User: How does this 82-residue minibinder sit on its target, a bacterial ACT domain-containing protein?

Target: MEIAKQLAVFLDNRPGALARVCEAFSEAGINIHALSTSDTVDHSVVRMVVDNTQSAIWLLEENGAMVVEDEVLLIDNTNKPGELAKLARALGKAGINIEYLYCATAPKSRKGLLVLRVDDAAKALEALKSV

Starting design: GVVLRLYIFKLPHPRTAPNGPGAISEHTRRDGKLITLKSIIENYVIFVITDDPDRPITAEEKARAEEVMRAAVAAVEAEVAQ

The two are predicted to dock like this:
């Protein structure tokens, strides 16, 4: 597990906005490792973990996108019952607030990536060393 | 014609401000026709975007965008100080 950068991209709630971003990343050779979306009235907030964060930011800004960085924990997670519960218990014991999380796991895969946003990433990393 | 837009997003979560709270960063598109200013204060993110499809943004137009950004930063700073 590691502390990494996540991008939060503010996209218009219009058809094709996400597709255009993904096409730009594909042309630049930037992979998206994980992605989650949420909506507001006029905009979608797309959270993504990508290869080469700095190139991704530059590309997004060249295309007029609104983007910010956040710190997240990346956790290699097994797709087994109880694994997420173990992580959540350890964080709760350490008094760490989970602000949000998302994961990418294929239904038949034993491996997944968990993206975790917490109020104290360094403390969370310490608390999760033994998990 | 030139267009100037202001966005203030209140995010549910804090906030990484790489150059300190309220610092203004800038991206100018290579053709000069779009300038984005960004500032982060706690869980607020401020964007000022000015663009013109026909010609590069002038220094006067950029200065106007900067003035709008500074006013927005001051307003958000006052809001978070309460």

Reply: Binder strand residues Y7, F9, F47 and I49 cover a patch formed by target F10, H43 and M66. Binder H27, R29, R30 and K38 meet a target helix bearing W58, E61 and E62. All structures here are computed, so every effect on binding is a prediction, not a measurement.

User: What does H27L do to the binder?

Reply: It is expected to hurt. Histidine lies against target W58, E61 and E62, hydrogen-bonding to both glutamates. Leucine cannot make those bonds, but the mutant has no reliable placement, leaving the cause uncertain.

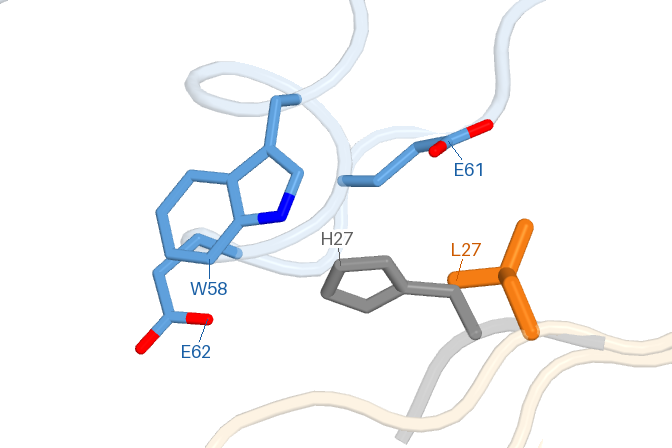
H27L beside target W58, E61 and E62, with the old side chain gray, the new one orange and target residues blue. The close-ups each come from a single predicted structure, whose polar contacts are dashed; the text goes by what most predictions agree on, which may be fewer bonds.

User: What about Y7W/F9H/K38P?

Reply: This step is expected to hurt badly. Originally, both rings touch target H43 and M66, while binder K38 pairs with target E61 and bonds to V67's backbone. No dependable pose emerges afterward. Proline may disrupt its strand, though the mutations' effects cannot be separated.

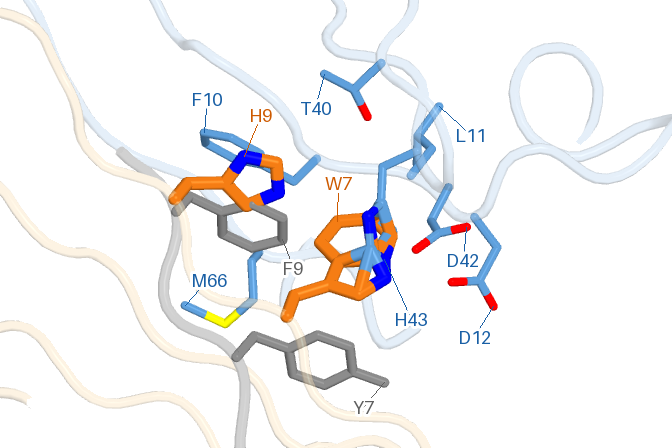
Y7W/F9H with target F10, H43 and M66.

User: And F9V/L34I/F47L?

Reply: It too is expected to hurt greatly. Both phenylalanines normally cover target F10 and M66, and binder L34 touches target G64. Smaller side chains might leave the hydrophobic patch underfilled, but the mutant's position is too uncertain to tell.

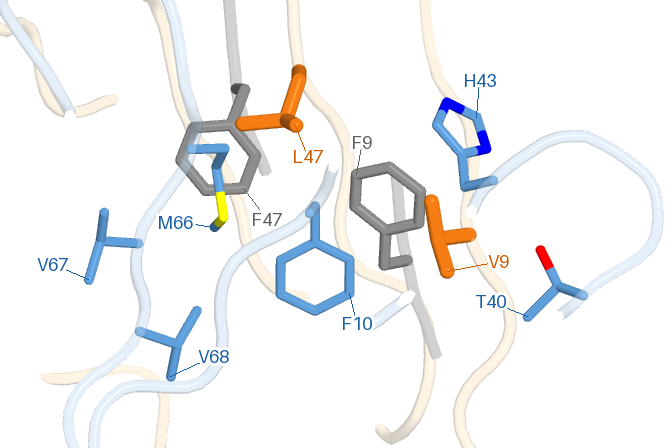
F9V/F47L with target F10, H43, M66 and V67.

User: How does L34M/T50V/A75R fare?

Reply: The modelled interface improves, making this the best design so far. Methionine rests on target G64 as leucine does, while binder positions 50 and 75 make no lasting target contact before or after. Binder H27 even loses its bond to target E61, so the contacts do not explain the gain.

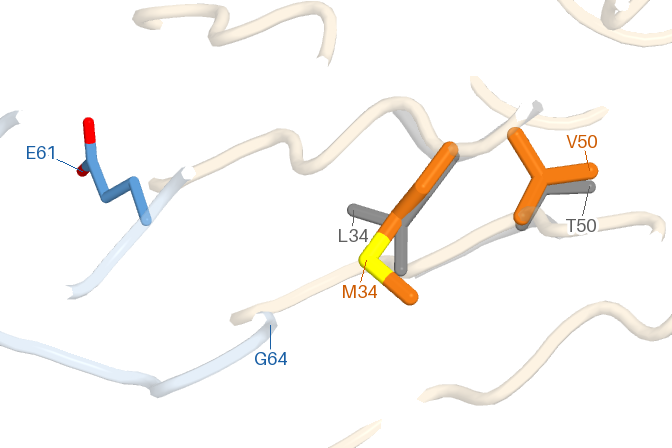
L34M/T50V with target E61 and G64.

User: Building on that, what does H27F do?

Reply: It is expected to make little difference, so histidine stays. Phenylalanine gives up the hydrogen bond to target E62 but still covers W58, E61 and E62, suggesting that ring packing can compensate.

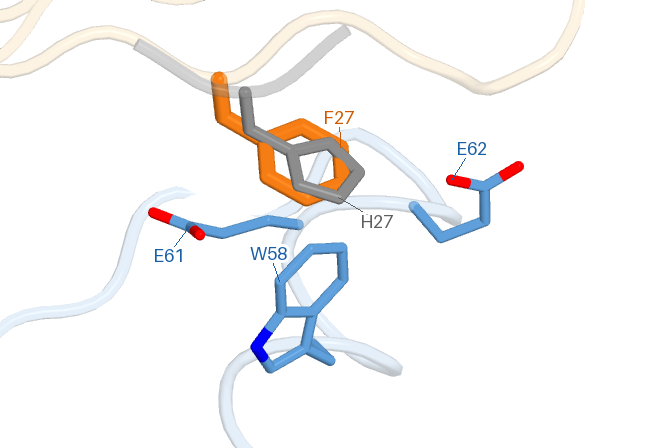
H27F beside target W58, E61 and E62.

User: And H27E?

Reply: The modelled interface deteriorates. Histidine's packing gives way to a negative charge near target E61, and binder K38 loses its salt bridge to that residue. Repulsion probably outweighs the contacts gained elsewhere.

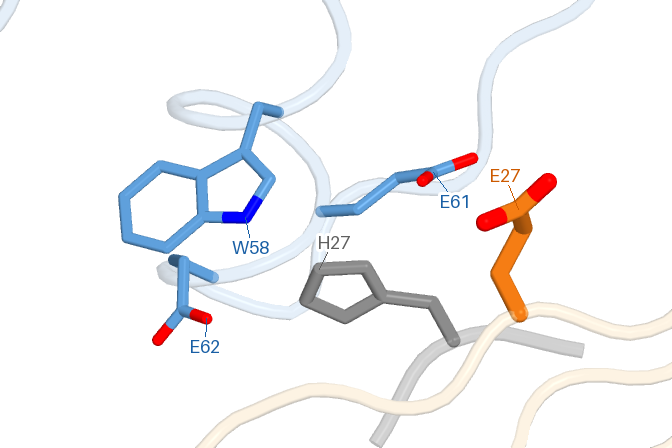
H27E beside target W58, E61 and E62.

User: What about H27N?

Reply: This mutation is expected to hurt. Asparagine touches only target E61, giving up W58 and E62. Alongside leucine, glutamate and phenylalanine, it suggests that an aromatic ring matters more here than polarity or hydrophobicity alone.

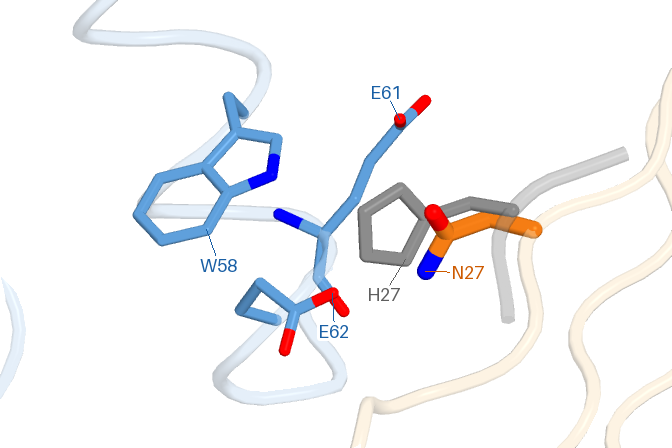
H27N beside target W58, E61 and E62.

User: What happens with R15V?

Reply: It is expected to help and is carried forward. This loop position keeps touching target V68 but surrenders a salt bridge to D70. Meanwhile, binder H13 gains a hydrogen bond to target R47 and contact with Y100, and binder R30 settles against target E62. The smaller residue may let its loop seat better.

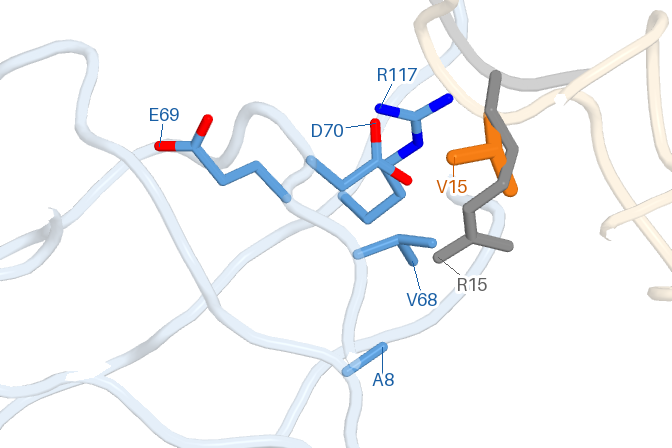
R15V with target V68, D70 and R117.

User: And L11M/R30E/I40Y?

Reply: The modelled interface deteriorates sharply. Binder position 30 trades its salt bridge with target E62 for a like-charge encounter, a plausible cause that is not isolated here. Methionine retains target F10, and tyrosine retains target V68 while bonding to E69's backbone, but binder V45 and F47 both slip off target F10.

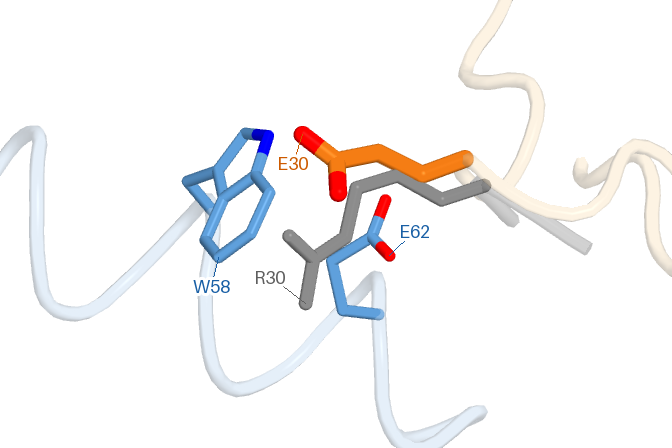
R30E beside target W58 and E62.

User: What does V73I do?

Reply: The modelled interface is essentially unchanged, and valine stays. Neither of these similar side chains in the binder's helix consistently reaches the target.

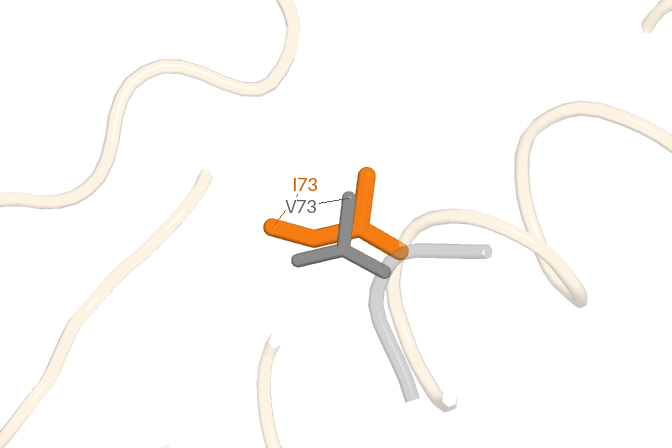
V73I, with no target residue near enough to draw.

User: How about H27F/R30K/M34L?

Reply: No appreciable change is expected, and the step is set aside. Binder positions 27 and 30 both lose target W58, along with their respective side-chain hydrogen bond and salt bridge to E62, though both still touch that glutamate. Leucine replaces methionine against target G64. The contacts leave unclear why these losses cost so little.

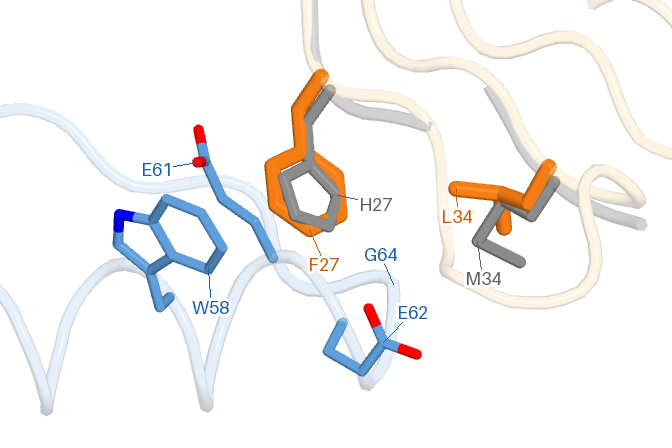
H27F/M34L with target W58, E61, E62 and G64.

User: And F9I/P14E/V15A?

Reply: Together they are expected to hurt. Isoleucine keeps target F10 and H43 but misses M66, and alanine no longer reaches target V68. Binder position 14 retains its backbone bond to target R117. Thinner hydrophobic packing is a likely cause, without singling out one mutation.

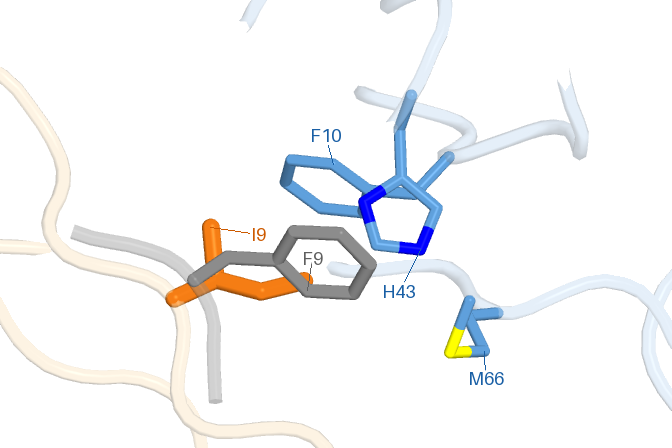
F9I beside target F10, H43 and M66.

User: What comes of Y7M/R29H/K38N?

Reply: It is expected to hurt severely. Beforehand, binder Y7 touches target M66, binder R29 touches target E62, and binder K38 engages target E61, V67 and V68. The mutant cannot be placed reliably. Asparagine lacks lysine's reach and charge, which may contribute.

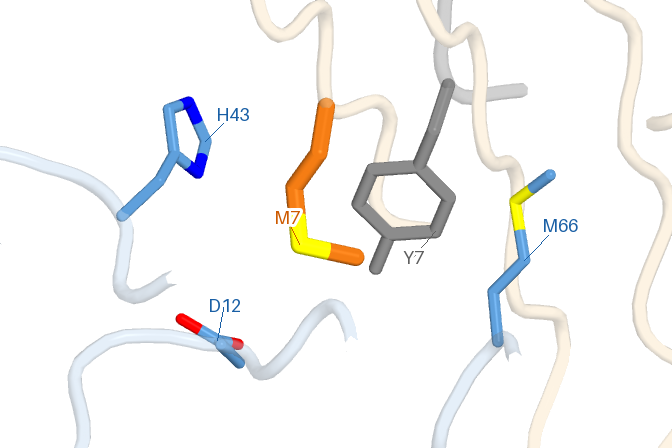
Y7M with target D12, H43 and M66.

User: What about the reversal R75A?

Reply: The modelled interface deteriorates, so arginine stays. Neither residue has a persistent target contact to explain this. Positive charge might complement the acidic site from a distance, or arginine might support the binder's helix.

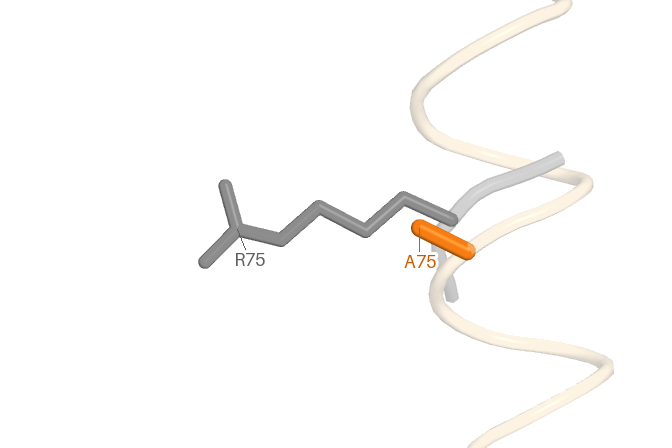
R75A, with no target residue near enough to draw.

User: How does P12E/H27F/E77Q fare?

Reply: The modelled interface improves, and this becomes the best design so far. Phenylalanine preserves packing against target W58, E61 and E62 without histidine's hydrogen bond, while binder positions 12 and 77 still lack steady contacts. Binder H13 switches its bond from target R47 to E99's backbone, and binder V15 shifts from target V68 to D70. Since H27F alone is neutral in an earlier design, the other mutations or the combination may be responsible.

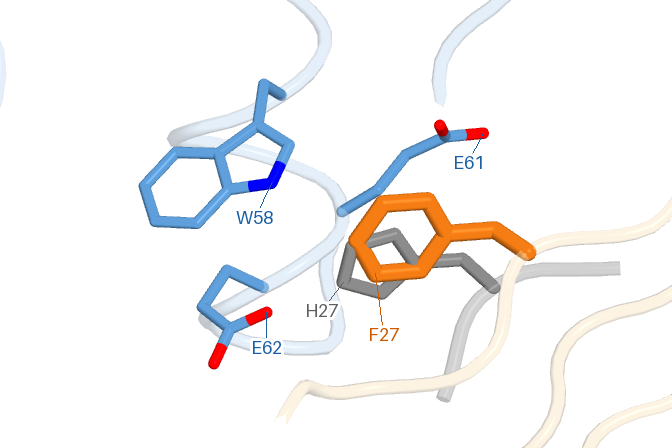
H27F beside target W58, E61 and E62.

User: And L11F/R29E/R30S?

Reply: This step is expected to hurt greatly. Binder position 29, formerly resting on target E62, now brings a negative charge beside it. Serine bonds to that glutamate but loses arginine's contact with target W58. Phenylalanine keeps target F10 and adds target V45. Repulsion and lost packing at the helix plausibly dominate.

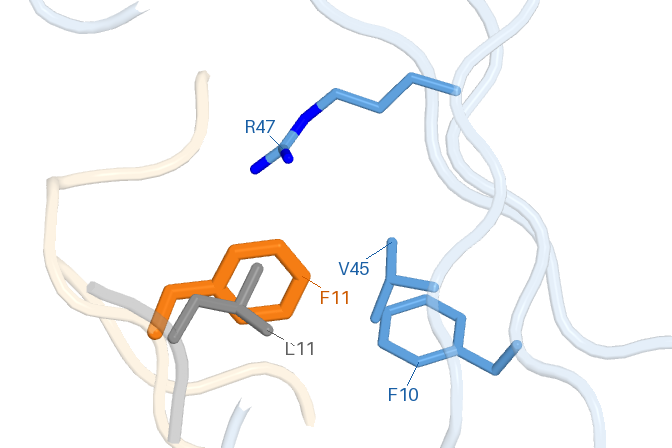
L11F with target F10, V45 and R47.

User: Which design is best overall?

Reply: The one carrying P12E/R15V/H27F/L34M/T50V/A75R/E77Q, whose interface is confidently modelled and predicted to be far better than the starting one.

Final design: GVVLRLYIFKLEHPVTAPNGPGAISEFTRRDGKMITLKSIIENYVIFVIVDDPDRPITAEEKARAEEVMRAAVARVQAEVAQ

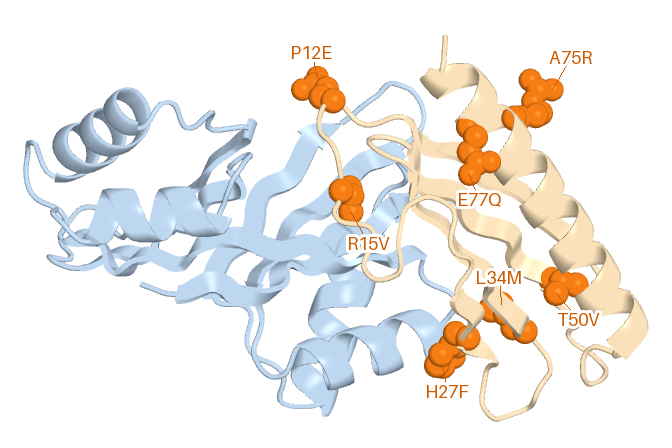
The final complex, with the target pale blue, the binder pale orange and side chains that differ from the start as orange spheres.

User: What does this target want from a binder?

Reply: The predictions favor large hydrophobic side chains over target F10, H43 and M66, supplied by binder Y7, F9 and F47 with L11, V45 and I49. At the target's acidic helix, they favor histidine or phenylalanine at binder position 27, surrounded by positive residues at 29, 30 and 38. Support for the hydrophobic cluster and those charges comes from combined mutations, so individual contributions remain uncertain.

Binder loop residues 13 to 16 add hydrogen bonds to target E99, R117 and D70, with valine favored over arginine at binder position 15. Arginine is favored over alanine at binder position 75, despite lacking steady contact. The predictions argue against shrinking the aromatic cluster, removing the ring at 27, or placing negative charge beside target E61 and E62.